# Designing a minibinder for a hydroxyacylglutathione hydrolase family protein

The target is a hydroxyacylglutathione hydrolase family protein from Bacillota.

Target sequence: MMEINPVKAFSDNYIWVMEEGAEAVIVDPGEAGDVLAYLDKKALNLTAILLTHKHDDHIGGVRKILEKYPETPIFGPVETTDLATQVVKEGDTFNLFGKEVKVFKTAGHTEEHISFLIEDVLFSGDALFSGGCGRVFTGDYQAQYDALQKFNQL

Starting binder sequence: MELIEEVKIGNYAARLLKFDDGSFLVDIAEIRDGKVVAVANAIPIPKDASEEERERAYREALERLRSYGFKNRRDFLRAQIEFFLEELQ

Folding the sequences together gives this model.
């Protein structure tokens, strides 16, 4: 059974940790220290990193984490191509924990912002955390709306 | 991290969490066998937010939990998507 726990990052961010057995996947590690300590304390092996967008407070810990876990696959949008080992886009799927992950383009906060859906849990980066809905800095509310409407048809 | 408030209806709970830096998180979680297996409506509350702002955020999460009457994760996800879409309007 996949468990989900937050690790606090900076004053206003969270690194979400998905855990099943001794395996862990982390989302948007903007810094490395606390999430590395979390993984060590729980004896978890990092098996993937997911990136929703390119902002430093969501990617800033990746290189330090890779010093300990150098083979970790990194799934992220085209705007994170300098870090992502697997660039993913709207409609792509891949597996974590033997479960299907679906990728949705949820532009607004950044132009290439994506969200990940796994086990009916949506990891939406900054799209859901600010007042229940992220700020749309790009003004493309229709693109974000359209991506989520595709999901509602499942 | 410390769980401050929790109201559970079936397998779903509205939660208020406090972090070591004095900030809070309000969410709605699915809990199975004492483990959080899904999270929605995660709303960060900064440490300089008033007690009234924090209580309002928690009250809104609790009202949403009571109103939707979540029976399964698919209903939970659909409610999360609907809330998200409402905020985009």
């Amino acid at each position: 059974m996949m468990e989900i726990n937050p690790v606090k990052a900076f004053s206003d961010n969270y690194i979400w940790v998905m855990e099943e057995g001794a395996e862990a996947v982390i989302v948007d590690p903007g810094e490395a220290g606390d999430v590395l300590a979390y993984l060590d304390k729980k004896a978890l092996n990092l098996t993937a990193i997911l990136l929703t967008h390119k902002h430093d407070d969501h990617i800033g810990g990746v290189r330090k984490i890779l010093e300990k876990y150098p083979e970790t696959p990194i799934f992220g949008p085209v705007e994170t191509t300098d870090l992502a080992t697997q660039v993913v886009k709207e409609g792509d799927t891949f597996n974590l924990f033997g479960k299907e992950v679906k990728v949705f383009k949820t532009a607004g906060h950044t132009e290439e912002h994506i969200s990940f859906l796994i086990e009916d849990v949506l990891f939406s980066g900054d799209a859901l955390f600010s007042g229940g809905c992220g700020r749309v800095f790009t003004g493309d509310y229709q693109a974000q709306y359209d991506a989520l409407q595709k999901f509602n048809q499942l | 991290m410390e769980l401050i408030e929790e109201v559970k209806i079936g397998n779903y709970a509205a939660r208020l969490l406090k972090f070591d830096d004095g900030s809070f998180l309000v969410d709605i979680a699915e809990i199975r066998d004492g483990k959080v297996v899904a999270v929605a409506n995660a709303i960060p509350i900064p440490k300089d937010a008033s007690e009234e702002e924090r209580e309002r955020a928690y009250r809104e999460a609790l009202e949403r939990l009571r109103s939707y009457g979540f029976k399964n994760r698919r209903d939970f996800l659909r409610a999360q998507i609907e809330f998200f879409l409402e905020e985009l309007q």

All structures and changes in binding described here are computed predictions, not measurements.

## A binder loop and the second helix

Does changing the binder's D to Y at position 21 reduce predicted affinity?

Yes, sharply. In the starting design, this loop aspartate forms a salt bridge with target K8. With tyrosine, the binder has no reliable pose, which suggests that a bulky, neutral ring cannot replace the charge pairing.

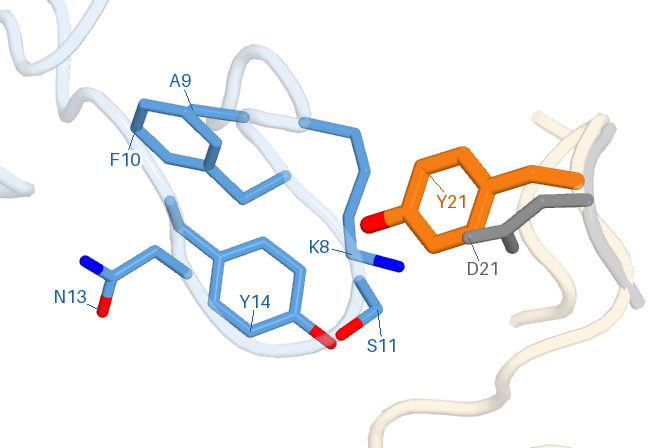
D to Y at position 21, laid onto the earlier pose near target K8 and Y14, with the old side chain gray, the new one orange and target residues blue. Each close-up shows one of several predicted models, with close polar atoms joined by dashes; the text goes by what most predictions agree on, which may be fewer bonds.

What is the expected effect of F to A at position 84?

It is expected to enhance binding, and this design becomes the current lead. In the binder's second helix, F84 lies against target A127, L128, Q144 and L148, while alanine touches only the two leucines. Binder K35 gains a salt bridge with target E3, and binder I43 meets target G131. The ring may have been too large for the partners to settle together.

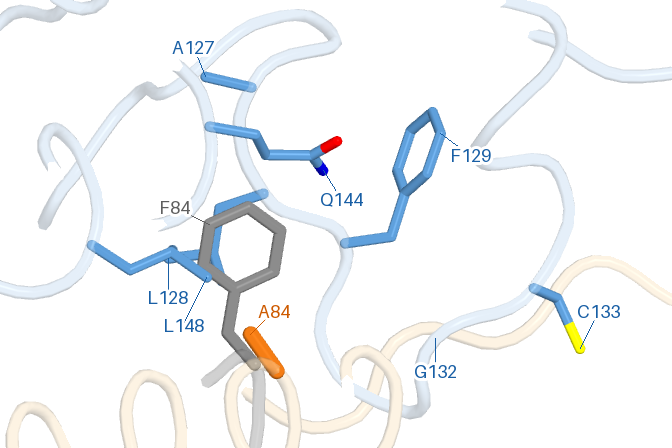
F to A at position 84, with target A127, L128, Q144 and L148.

Which way does predicted binding move with R to A at position 73 and I to L at position 81?

Steeply downward. Both sit in the second helix. Alanine still touches target D120 but loses arginine's hydrogen bond to the backbone of target E119. Leucine keeps isoleucine's contact with target F151 and trades N152 for L128. The lost hydrogen bond is a plausible cause, though the mutations are not separated here.

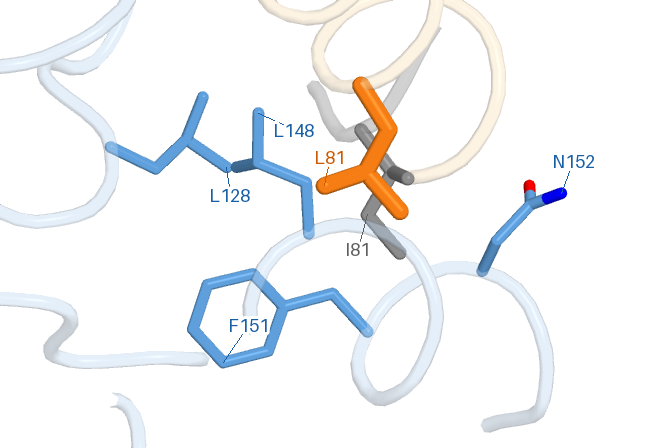
I to L at position 81, with target L128, F151 and N152.

Do R to L at position 73 and L to Q at position 88 lower modelled affinity?

Yes, it falls. The binder shifts, and L73 lies against target F137 instead of E119 and D120. Near the helix's end, polar Q88 gives up leucine's packing on target Q144, Y145 and L148. Binder F24 also loses its backbone hydrogen bond to target Y14. New contacts, including a salt bridge from binder E30 to target R135, apparently do not compensate.

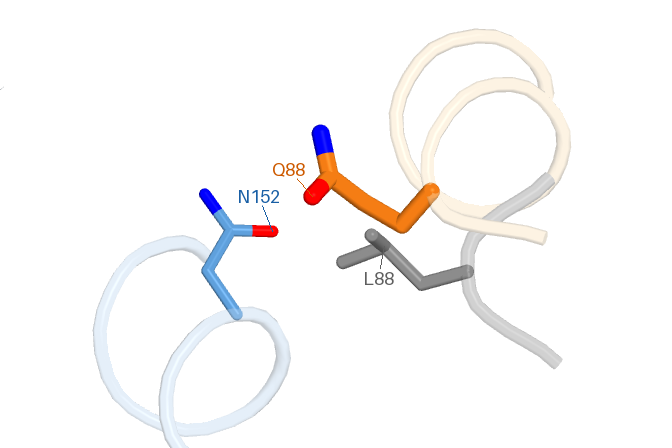
L to Q at position 88 near target N152, with the old binder laid onto the new pose.

## The binder's sheet, loops and helices

What should we expect from V to I at position 37 and N to Q at position 41?

Weaker predicted binding. In the fourth strand, I37 rests on target M1 just as valine does. Loop residue 41 goes from grazing target G131 to grazing S130. The binder's K35 salt bridge and I43 contact disappear, but these small changes offer no clear explanation.

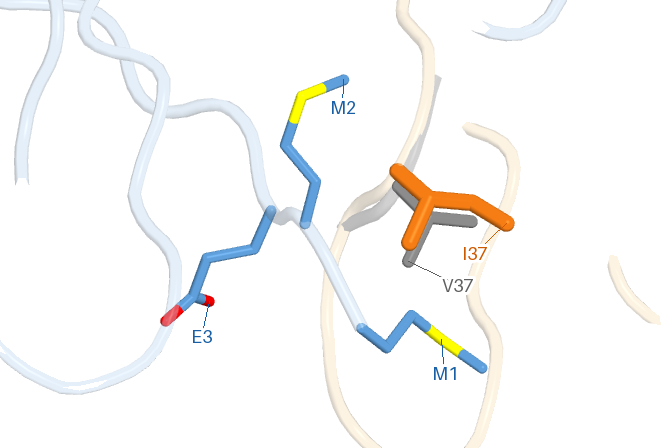
V to I at position 37, with target M1, M2 and E3.

Where do R to W at position 73 and F to N at position 83 take computed binding?

Far down. Tryptophan lies against target R135, abandoning arginine's contacts with E119 and D120. Residue 83 has no lasting target contact in either form. Farther along the helix from W73, binder L77 and Q80 lose target L122 and L128, so the helix may be less well seated.

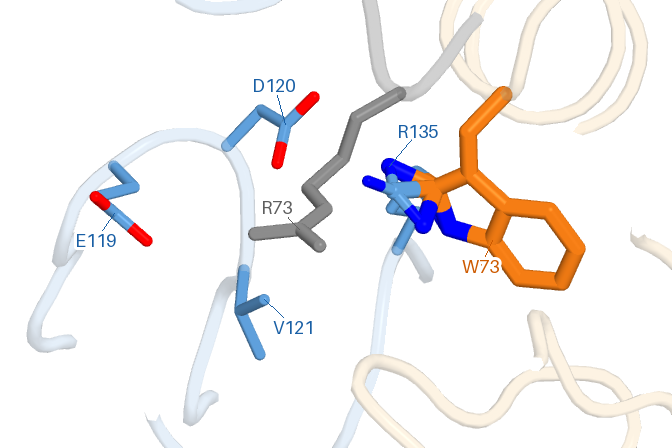
R to W at position 73, with target E119, D120 and R135.

Do N to Q at position 41 and R to E at position 64 weaken predicted affinity?

No, it seems steady, and the current lead stays. Q41 loses asparagine's faint contact with target G131, and residue 64, in the first helix, makes no steady contact with either charge. The binder's K35 salt bridge and F24 backbone bond vanish, while F83 and L88 gain target G131 and C133. Since Q41 is tolerated here, suspicion for the earlier decline shifts toward I37, without proof.

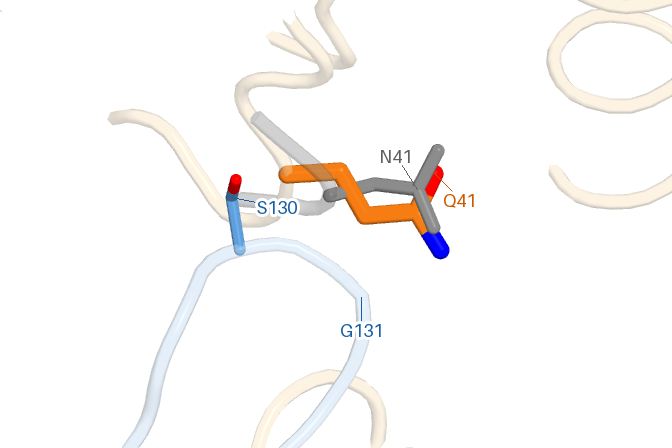
N to Q at position 41, with target S130 and G131.

How are M to K at position 1 and N to T at position 41 expected to affect binding?

They are expected to diminish it. The binder's first residue lies on target P6 either way, and T41 brushes target S130 instead of G131. Binder I43 and L88 lose target G131 and Y145. A charged lysine may suit the nonpolar proline less well than methionine, but neither mutation is tested alone.

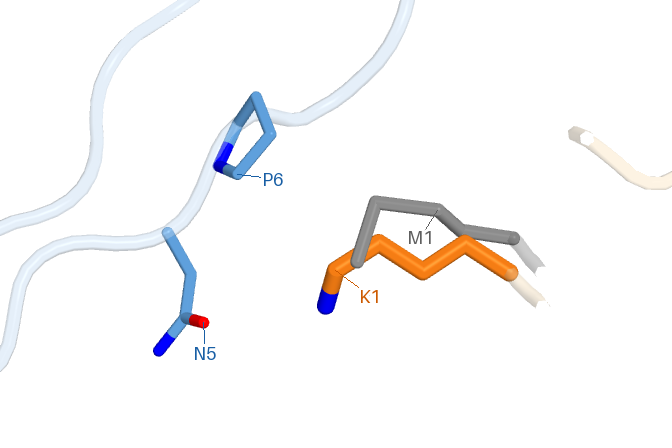
M to K at position 1, with target N5 and P6.

## Strand contacts and helix packing

In which direction does predicted binding go with V to A at position 36 and L to V at position 88?

Upward, and both mutations enter the current lead. Strand residue 36 keeps its hydrogen bond to target I4, which joins the backbones and needs no particular side chain. V88 retains target L148 but releases Q144 and Y145. Binder E87 gains target G131, while Q80 loses target L128. Smaller side chains may ease the fit, though either mutation could be responsible.

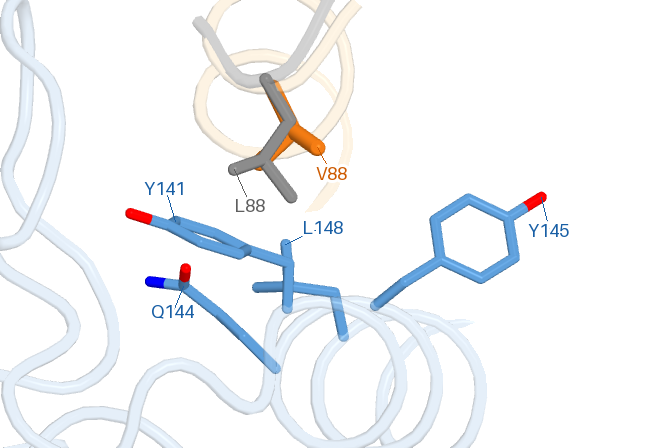
L to V at position 88, with target Q144, Y145 and L148.

Does R to I at position 73 cost the binder predicted affinity?

Yes, a great deal. Isoleucine still touches target D120 but cannot make arginine's hydrogen bond to the E119 backbone, and binder L77 and A84 lose target D120 and L128. This lone mutation isolates position 73. Together with the alanine, leucine and tryptophan designs, it suggests that this acidic target loop prefers a long, positively charged hydrogen bond donor.

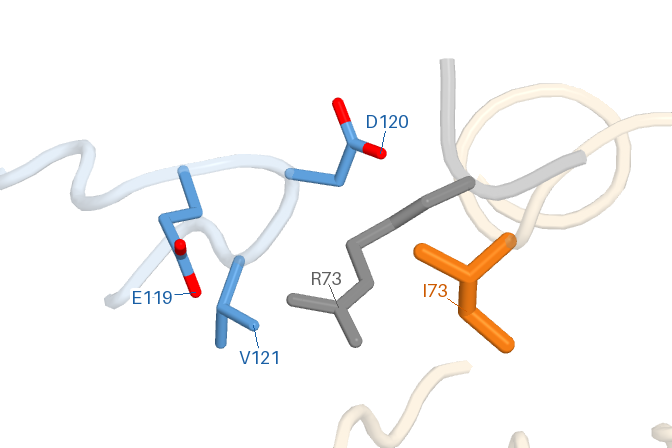
R to I at position 73, with target E119, D120 and V121.

What is the forecast for F to Y at position 24 with A to G at position 40?

Much weaker predicted binding, with no dependable pose. In the current lead, F24 in the third strand bonds to target Y14 through its backbone, and A40 in the fourth has no steady target contact. Those contacts do not explain the loss. An added hydroxyl or a flexible glycine might unsettle the binder's own sheet.

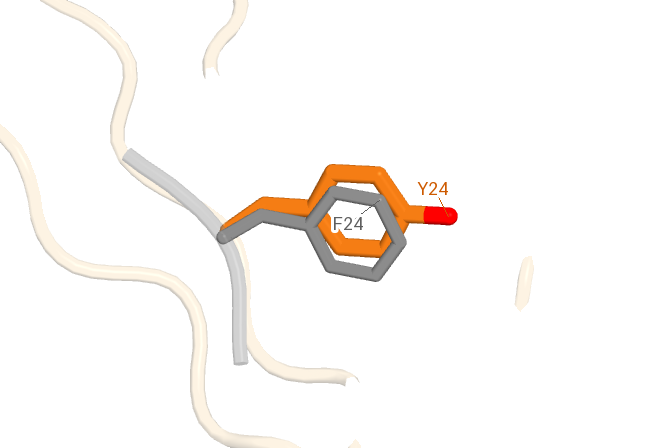
F to Y at position 24, with no target residue close enough to be drawn.

Which way does modelled binding move with Y to R at position 68 and L to F at position 85?

Upward, and the current lead takes on both mutations. Residue 68, in the first helix, has no stable target contact before or after. F85 keeps leucine's contact with target L148 and extends to N152, while binder I81 gains target L154. The ring plausibly covers more of the target helix, although R68 could contribute indirectly.

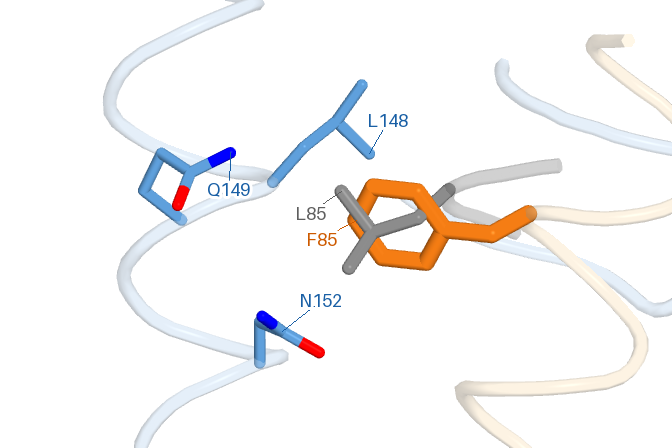
L to F at position 85, with target L148, Q149 and N152.

## The target's first strands and acidic loop

Do L to V at position 17 and P to Y at position 44 reduce computed affinity?

Yes, severely, and no trustworthy pose emerges. In the current lead, L17 in the second strand only grazes target P6, while P44 in the fifth rests against target Y14. Tyrosine might crowd that spot, or the shorter valine might loosen the binder's fold.

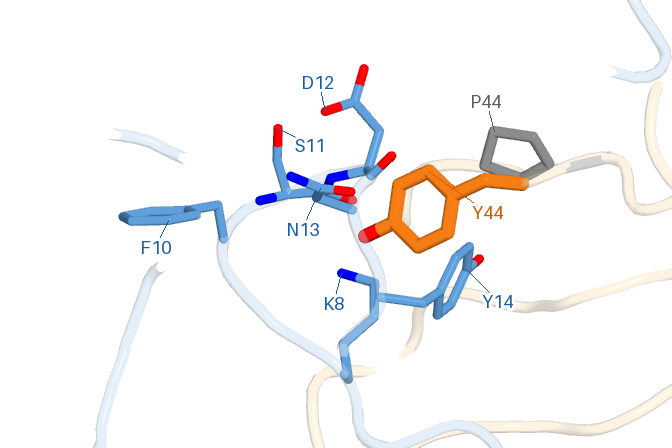
P to Y at position 44, laid onto the earlier pose near target D12, N13 and Y14.

What do M to L at position 1 and A to M at position 38 do to expected binding?

They greatly diminish it, leaving the predicted pose uncertain. Beforehand, binder M1 lies on target P6, and A38 in the fourth strand lightly touches target I4 and V121. There may be no room for methionine at 38, but the first residue could also matter.

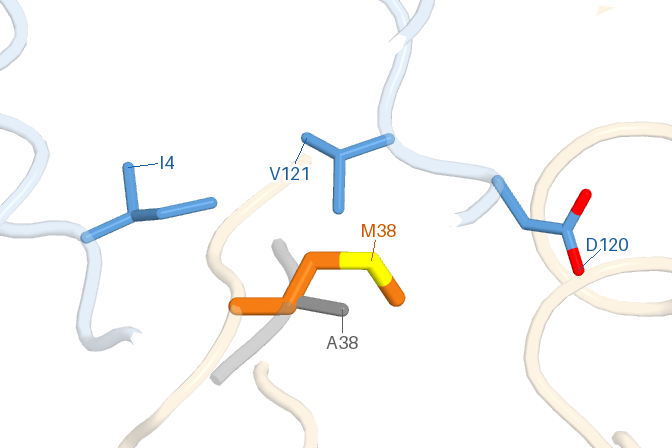
A to M at position 38, with target I4, D120 and V121.

Where does predicted binding go with R to T at position 74?

Downward. In the second helix, R74 forms a salt bridge with target D120 and a hydrogen bond to the backbone of target L154. Threonine makes only a hydrogen bond to D120, so charge and reach both seem useful here.

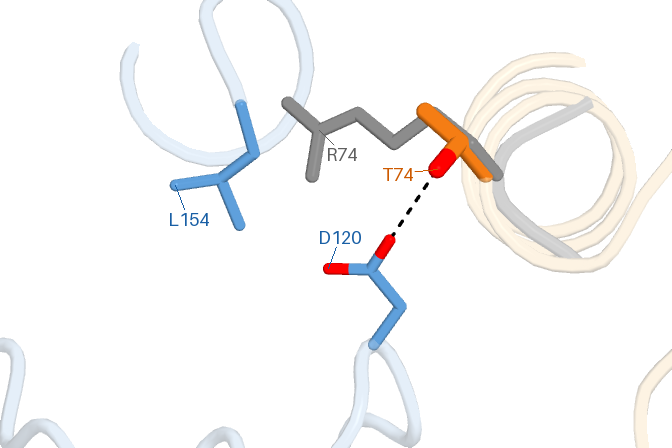
R to T at position 74, with target D120 and L154.

## What this target wants from a binder

The best design overall carries V to A at position 36, Y to R at 68, F to A at 84, L to F at 85 and L to V at 88. It is predicted to bind far better than the start, with a confidently modelled interface.

Final binder sequence: MELIEEVKIGNYAARLLKFDDGSFLVDIAEIRDGKAVAVANAIPIPKDASEEERERAYREALERLRSRGFKNRRDFLRAQIEFAFEEVQ

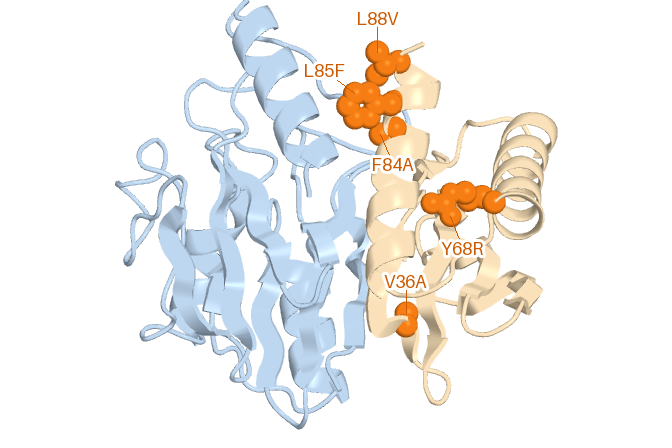
The final complex, with the target pale blue, the binder pale orange and side chains that differ from the start as orange spheres.

The predictions favor charged anchors: binder D21 against target K8, and binder R73 and R74 at the target's acidic loop around E119 and D120. Every design that replaces one of them fares worse.

Across the sheet, the favored design places binder F19, L25, V39 and P44 on the nonpolar patch formed by target P6, Y14 and W16. Backbone hydrogen bonds link binder F24 to target Y14, A36 to target I4, and N41 and A42 to target S130.

Along the second helix, the predictions favor nonpolar side chains of the appropriate size. Binder L77 meets target L122, I81 meets F151 and L154, and a small A84 sits on L128. With less certainty, they favor an aromatic F85 against target L148 and N152, and a compact V88, which ends up on target G132.

They argue against neutralizing the anchors or keeping a large ring at binder position 84. Paired mutations also counsel caution about bulk at 38 or 44, tyrosine at 24 and glycine at 40, since those designs lose any reliable pose.